The target is a DUF1579 domain-containing protein from Asticcacaulis.

Target sequence: MFDLSSLDPFAGYWSGESVVGPNPWTKSGPNLGRWGFRFDDARKNLIFDYEQSGPDGSGFDGHGVFCADPDSEDLCGFWFDDRGFPPFHPLRGQWSDNRLILLNTTPRGQGRWTLHIENGVLNYLIEGRLSAEETYSAVLSGQYHLT

Starting minibinder: SYGEDAVKLSDKQAAIIKKNLKNFIKELLEIMLAAAEGDDDVVTEYAENLAYMAKVLTNLYGDQFLDMLKELVQ

Predicted structure:
């Protein structure tokens, strides 16, 4: 079972610049982004939220939950955002060295999240592709500092 | 388990979840079409994902999440 305590360094509030690259799912451009992570009292879930201000005043908000799957070695993640991407295809993944790598597959495309904290900086990369035959493109990247 | 130390959702968080769950209903209809076309592996995977999500989020959010699901199926 995934050790949820390994996510302790994420806990807190982070702010920084998010860069949204050209992609079929999201509007491009630089953004102010904020992540908040907190454990529930039982420490069985890491609850997180994302807030982003778009370049034309449009916002992007998300809500997520990381939890350990008792039947696997995987971290599992549920993500809900205000863009209408369906939430039912959980992110699943593990640590690869100091990078947390999560994948999901949906009828609308495939996602890969790469997260790592280095020197007090949360590095957050969300990539997507339309099919397994294509290479991943960056959807969102950012560097955030605890506030 | 329900309602003990359930985490409270903000109005903003609840709105985000409700909007995405509405998209789940559309995806569920696509699963039903896949079943009608004989793609049983797709149907089974979605059912397992939904059941797992409902279990985790009901345990975490209690009646708040259950009420959202009930609202969507009315």
């Amino acid at each position: 079972m995934f050790d949820l305590s390994s996510l302790d360094p994420f806990a807190g509030y982070w702010s920084g610049e998010s860069v949204v690259g050209p992609n079929p799912w999201t509007k491009s451009g630089p953004n102010l982004g904020r992540w908040g992570f907190r454990f529930d009292d039982a420490r069985k879930n890491l609850i997180f939220d994302y807030e982003q201000s778009g370049p034309d005043g449009s916002g992007f908000d998300g809500h997520g939950v990381f939890c350990a799957d008792p039947d696997s070695e995987d971290l599992c993640g549920f993500w809900f955002d205000d863009r209408g991407f369906p939430p039912f295809h959980p992110l699943r993944g593990q640590w690869s060295d100091n990078r947390l790598i999560l994948l999901n597959t949906t009828p609308r495309g495939q996602g890969r999240w790469t997260l790592h904290i280095e020197n007090g900086v949360l590095n957050y990369l969300i990539e997507g592709r339309l099919s397994a035959e294509e290479t991943y493109s960056a959807v969102l990247s950012g560097q955030y500092h605890l506030t | 388990s329900y309602g003990e130390d359930a985490v409270k959702l903000s109005d903003k968080q609840a709105a985000i979840i409700k909007k995405n769950l509405k998209n789940f209903i559309k995806e569920l209809l696509e699963i039903m079409l896949a079943a009608a076309e004989g793609d049983d592996d797709v149907v089974t995977e979605y059912a397992e994902n939904l059941a797992y999500m409902a279990k985790v989020l009901t345990n975490l959010y209690g009646d708040q999440f259950l009420d959202m699901l009930k609202e969507l199926v009315q």

All structures and binding outcomes here are computer predictions, not measurements.

## Mutant 1: N20D/L57D

The predicted call on N20D/L57D is much worse binding than the starting design. Binder N20 (helix 1) and L57 (helix 3) both rest on target F80, and N20 also touches target P87. With two aspartates, no reliable pose emerges. Burying negative charges against an aromatic ring is a plausible cause, though either mutation could dominate.

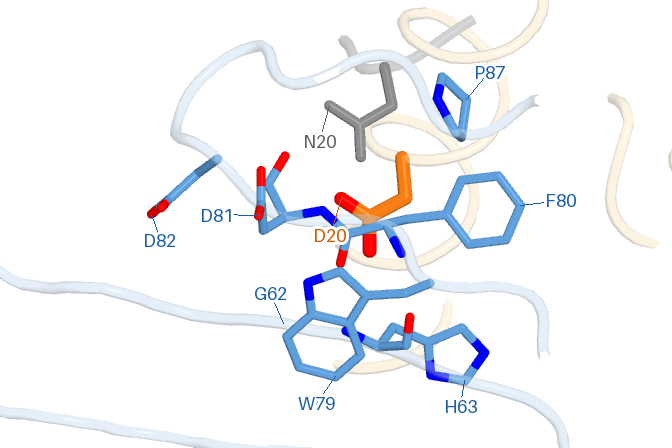
N20D overlaid on the earlier pose near target F80, D81 and P87, with the old side chain gray, the new one orange and target residues blue. Dashes in these pictures mark polar contacts in a single prediction; the text follows the consensus of the predictions, so the two can differ.

## Mutant 2: Q13S/K19V/L60F

Next to the starting design, Q13S/K19V/L60F is predicted to bind far worse. In binder helix 1, serine loses Q13's hydrogen bond to target D49, and valine loses K19's bond to the target D82 backbone. In helix 3, L60 fits against target D40, N45, I47 and V65, while phenylalanine keeps all but D40. Lost polar contacts and a poorer fit may both contribute.

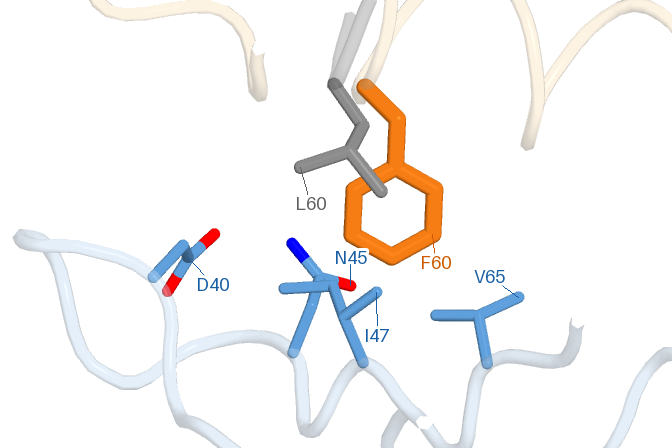
L60F beside target D40, N45, I47 and V65.

## Mutant 3: F24V/Y52F

The computed effect of F24V/Y52F on binding, judged against the starting design, is an improvement. In the binder loop after helix 1, valine keeps F24's contact with target F88 and adds P87. In helix 3, F52 retains the tyrosine's contacts with target D69, C76 and F78 and adds C67 and P70. This largely nonpolar patch may suit a ring without a hydroxyl, although the credit cannot be divided. Both mutations carry forward into the working design.

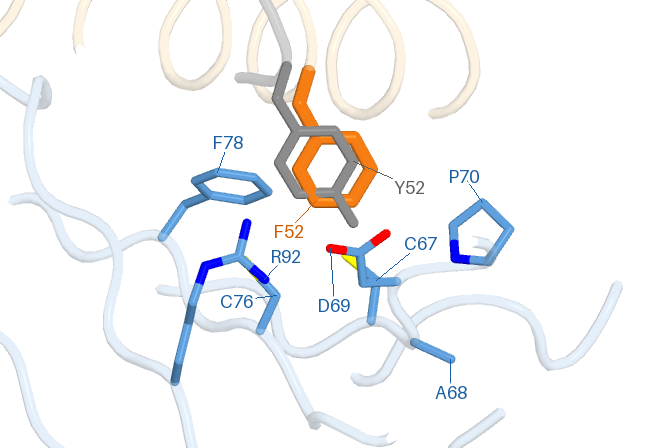
Y52F among target C67, D69, P70, C76 and F78.

## Mutant 4: V24Y/I31V/F52W

For V24Y/I31V/F52W, the predicted outcome is a large loss of affinity. Binder Y24 gains a hydrogen bond to the target P87 backbone. However, shortening I31 in helix 2 removes its contact with target F88, and W52 no longer touches target C76. The indole may be too bulky for the space phenylalanine fills.

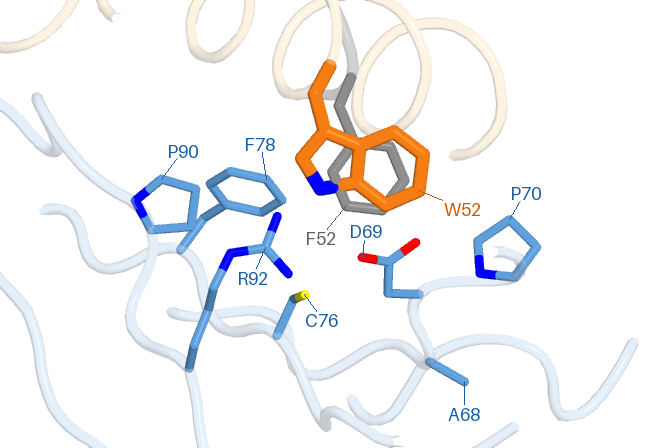
F52W near target D69, P70, C76 and F78.

## Mutant 5: Q13E/V24Y

Of the working design and Q13E/V24Y, the better predicted binder is the working design. Binder E13 gains a hydrogen bond to target H63, but replaces the bond to target D49 with a close approach of two negative charges. That repulsion is a reasonable suspect. Binder Y24 also touches only target F88 here, giving up valine's contact with P87.

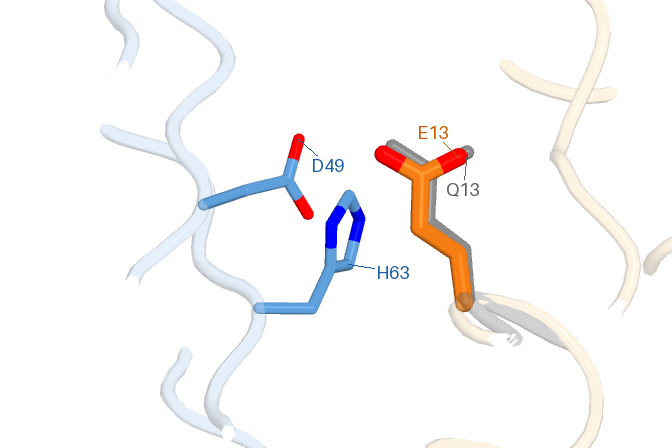
Q13E beside target D49 and H63.

## Mutant 6: I17M/E27D

I17M/E27D likely makes the binder neither tighter nor looser than the working design. In binder helix 1, methionine covers target H63 and F80 as isoleucine does. In helix 2, D27 preserves the glutamate's salt bridge to target R108 and its packing on P86 and F88. Conserved chemistry fits the neutral result, and neither mutation is kept.

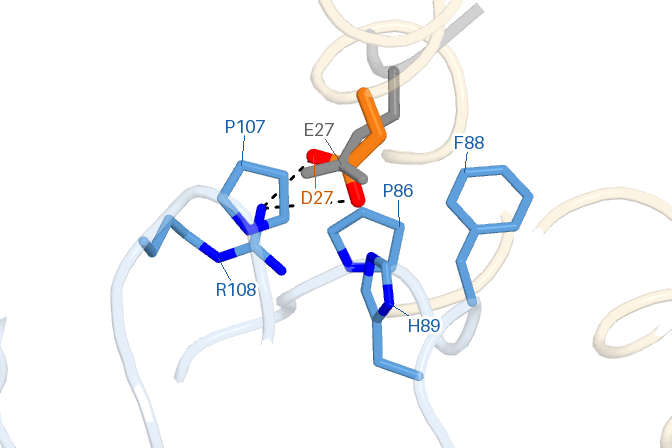
E27D near target P86, F88 and R108.

## Mutant 7: N20I/L60V/Y61H

N20I/L60V/Y61H gets a predicted call of far worse binding than the working design. Binder N20 hydrogen-bonds to the backbone of target D81 and F85, which isoleucine's side chain cannot do. The shorter V60 loses target D40 and V65. Next door in helix 3, H61 keeps the tyrosine's hydrogen bond to target H63 but also loses V65. The damage may be spread over both helices.

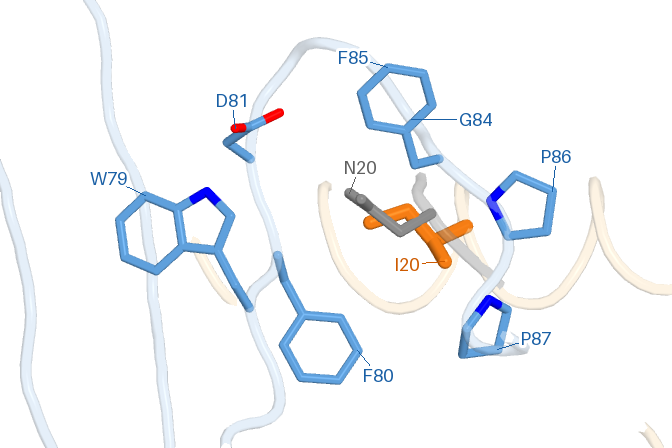
N20I against target F80, G84, P86 and P87.

## Mutant 8: K8H/I17V

Compared with the working design, K8H/I17V is expected to bind about equally well. Position 8, in the binder's N-terminal loop, only grazes target R38 with either side chain. Binder V17 stays on target F80 but lets go of H63, which binder L9 now contacts. A smaller aliphatic residue seems tolerable at 17. The working design is unchanged.

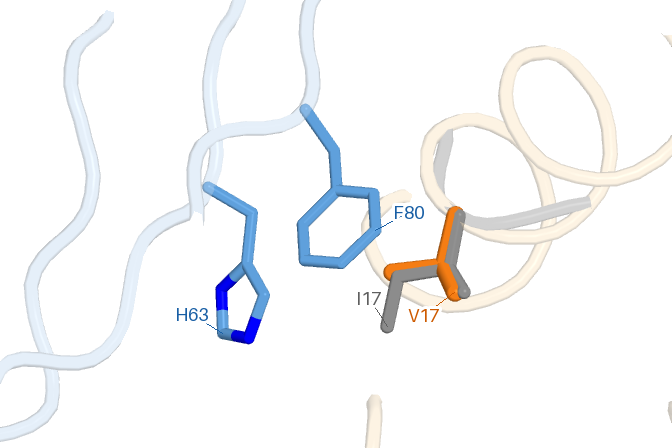
I17V beside target H63 and F80.

## Mutant 9: V24Y/Y61F

The modelled effect of V24Y/Y61F is a reduction in binding relative to the working design. Binder Y24 adds target P86 to valine's contacts with P87 and F88. F61 still packs on target V65, but without a hydroxyl it cannot hydrogen-bond to H63. That bond is the more obvious loss, though several binder helix 1 contacts also disappear.

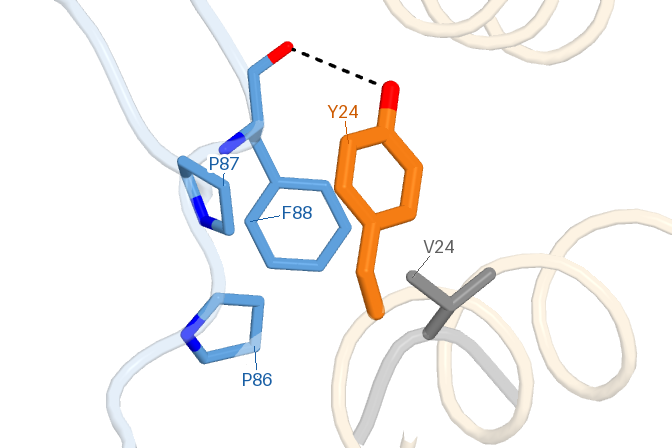
V24Y alongside target P86, P87 and F88.

## Mutant 10: N23Q/E27Y/L60E

The prediction for N23Q/E27Y/L60E is a steep loss of affinity. At the end of binder helix 1, Q23 loses the asparagine's hydrogen bond to the target G84 backbone. Y27 gives up the salt bridge to target R108, although binder E30 takes it over. E60 hydrogen-bonds to target N45, but leaves V65 and brings a negative charge close to D40, probably a poor trade for leucine's packing.

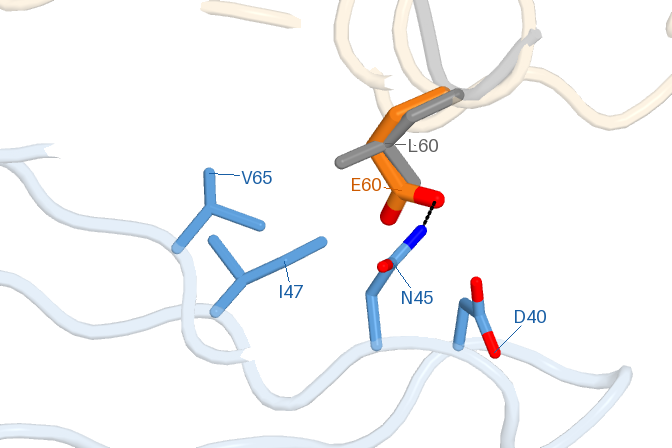
L60E among target D40, N45, I47 and V65.

## Mutant 11: L9V/I17E/L60E

Between L9V/I17E/L60E and the working design, the prediction favors the working design by a wide margin. The mutant has no dependable pose, so its contacts cannot be read. Binder L9, in the N-terminal loop, only brushes target H63 beforehand. The glutamates are likelier culprits, since they replace hydrophobic side chains facing target F80 (from 17) and I47 and V65 (from 60).

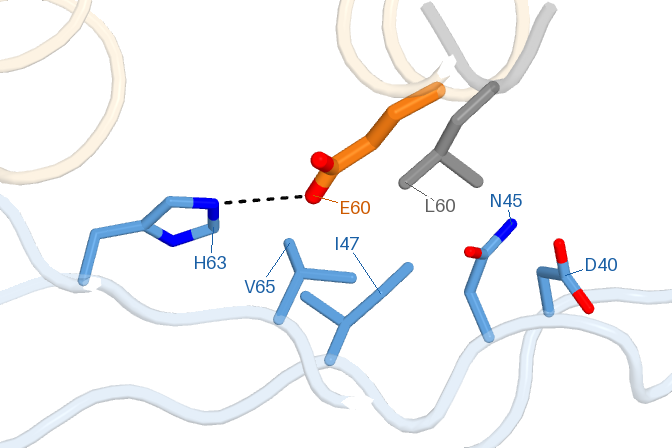
L60E with target D40, N45, I47, H63 and V65.

## Mutant 12: Y46F/L57R/L60F

Y46F/L57R/L60F likely makes a much looser binder than the working design. Y46, in the binder loop before helix 3, packs on target F88 and H89 and hydrogen-bonds to H89, whereas F46 makes no lasting contact. R57 abandons target F80. The pose shifts, and F60 trades target D40 and I47 for C67 and F78. A long, charged residue at 57 may disrupt the seating of helix 3.

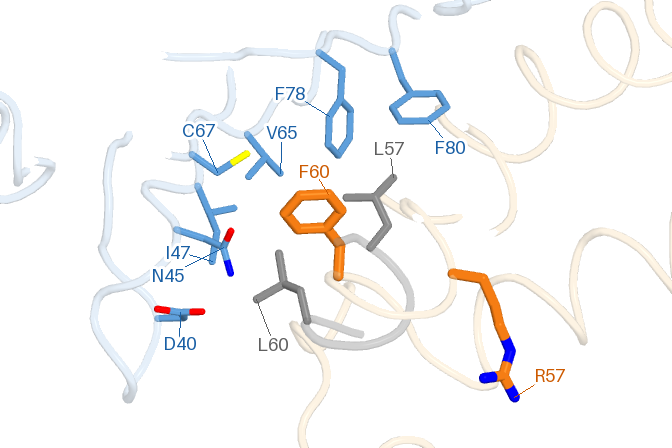
L60F and L57R near target N45, V65, C67, F78 and F80.

## Mutant 13: I17L/I31K

The computed call on I17L/I31K is worse binding than the working design. Binder L17 keeps target F80 and loses H63, but so does valine in the neutral mutant 8. Suspicion therefore leans toward K31, which drops isoleucine's contact with target F88, while binder L50 loses that ring too. Leucine's different shape could still matter.

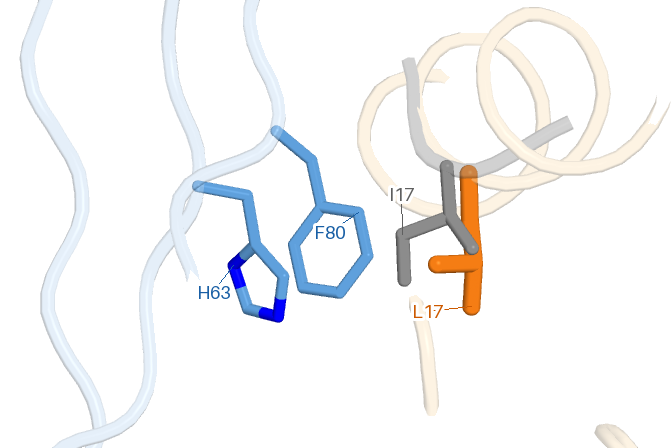
I17L next to target H63 and F80.

## Mutant 14: N20R/Y46D/M53Q

Set beside the working design, N20R/Y46D/M53Q is predicted to bind much more weakly. Binder R20 still touches target F80 but loses the asparagine's backbone hydrogen bonds. D46 retains the bond to target H89. In helix 3, M53 spans target F78, F80 and P87, while the polar glutamine touches only F78. The changes at 20 and 53 offer the most natural explanation.

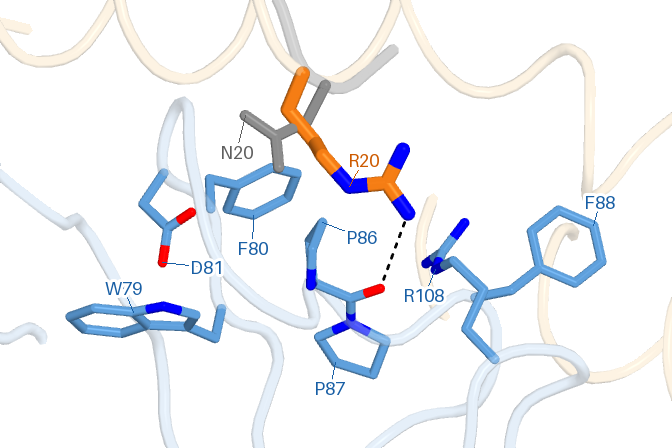
N20R near target F80, D81, P86 and P87.

## Mutant 15: Q13Y/L60M

Judged against the working design, the expected effect of Q13Y/L60M is reduced binding. Binder Y13 hydrogen-bonds to target E51 instead of D49, and neighboring binder residues I16, K19 and N20 each lose a contact, suggesting that the ring nudges helix 1. M60 stays hydrophobic and keeps target N45, I47 and V65, but misses D40.

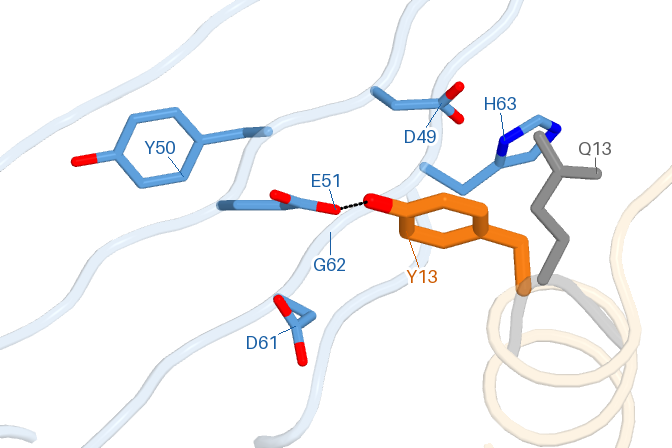
Q13Y among target D49, E51, G62 and H63.

## Mutant 16: I17F/L50S

For I17F/L50S, a large drop in affinity is predicted. Binder F17 still touches target H63 and F80, and S50 in helix 3 still touches F88, so the contacts explain little. Binder Q13 and N20 do lose some interactions. The ring may crowd helix 1, or serine may leave too little hydrophobic bulk against target F88.

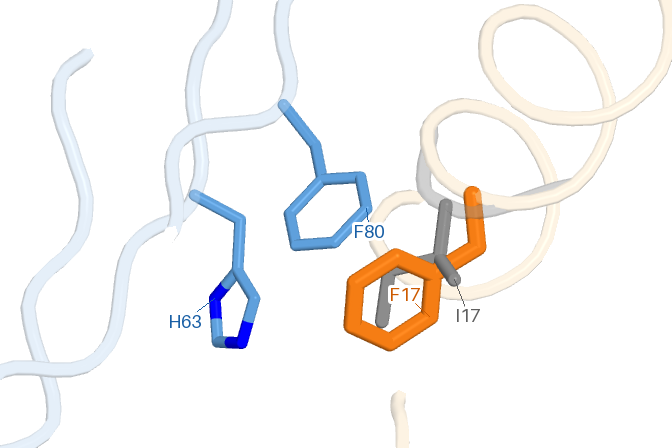
I17F against target H63 and F80.

## Mutant 17: V24Y/I25S/Y46E

Of the working design and V24Y/I25S/Y46E, the better predicted binder is the mutant. Binder Y24 exchanges target F88 for P86 and hydrogen-bonds to the P87 backbone. Loop position 25 has no stable target contact before or after, and E46 gives up the tyrosine's contacts with target F88 and H89. Elsewhere, binder N49 gains a hydrogen bond to target R92, while binder E27 loses P86, F88 and its salt bridge to R108.

These contacts do not readily explain the gain. V24Y also appears in three losing mutants, one with the same backbone bond, so its value may depend on the accompanying mutations. All three mutations carry forward.

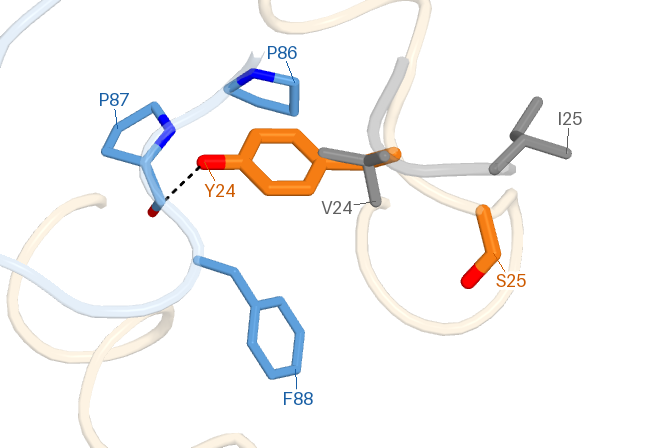
V24Y and I25S near target P86, P87 and F88.

## The final design

Mutant 17 is the best design overall. It differs from the start by F24Y/I25S/Y46E/Y52F and is predicted to bind far better, with a confidently modelled interface.

Final sequence: SYGEDAVKLSDKQAAIIKKNLKNYSKELLEIMLAAAEGDDDVVTEEAENLAFMAKVLTNLYGDQFLDMLKELVQ

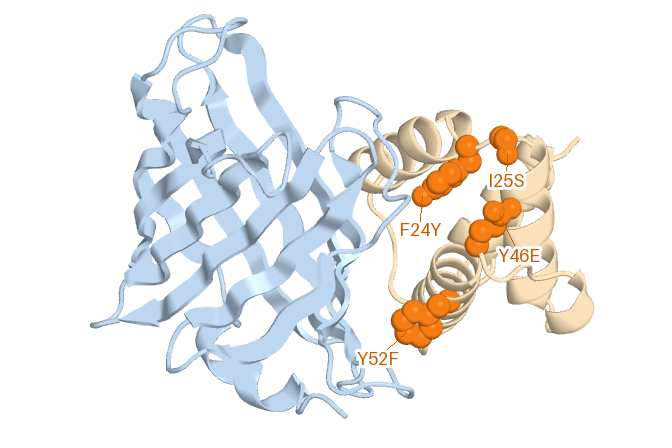
The final complex, with the target pale blue, the binder pale orange and side chains changed from the start shown as orange spheres.

## What this target wants

Every mutant combines mutations, so preferences at single positions are inferences. The predictions favor hydrophobic cover over the target's strands. Binder I16, I17, M53 and L57 surround target F80, while F52 and V56 cover C67 and F78. Position 17 appears to accept isoleucine, methionine or valine, and phenylalanine is the best-supported choice at 52. Leucine suits 60, against target I47 and V65: every mutant replacing it scores worse.

Around that core, the predictions favor well-placed hydrogen bonds: binder Q13 to target D49, binder Y61 to target H63, and binder K19, N20 and N23 to the target backbone from D81 to G84. Target P86, P87 and F88 take nonpolar contact from binder Y24, L28 and L50, though tyrosine at 24 wins only alongside S25 and E46. The contacts of binder Y46 and the salt bridge to target R108 appear dispensable in that setting.

The predictions argue against charged residues at binder 17, 20, 57 and 60, and against an acid at 13 facing target D49. They also disfavor polar replacements at 50 and 53, replacing I31, and bulkier aromatic side chains at 13, 17, 52 or 60.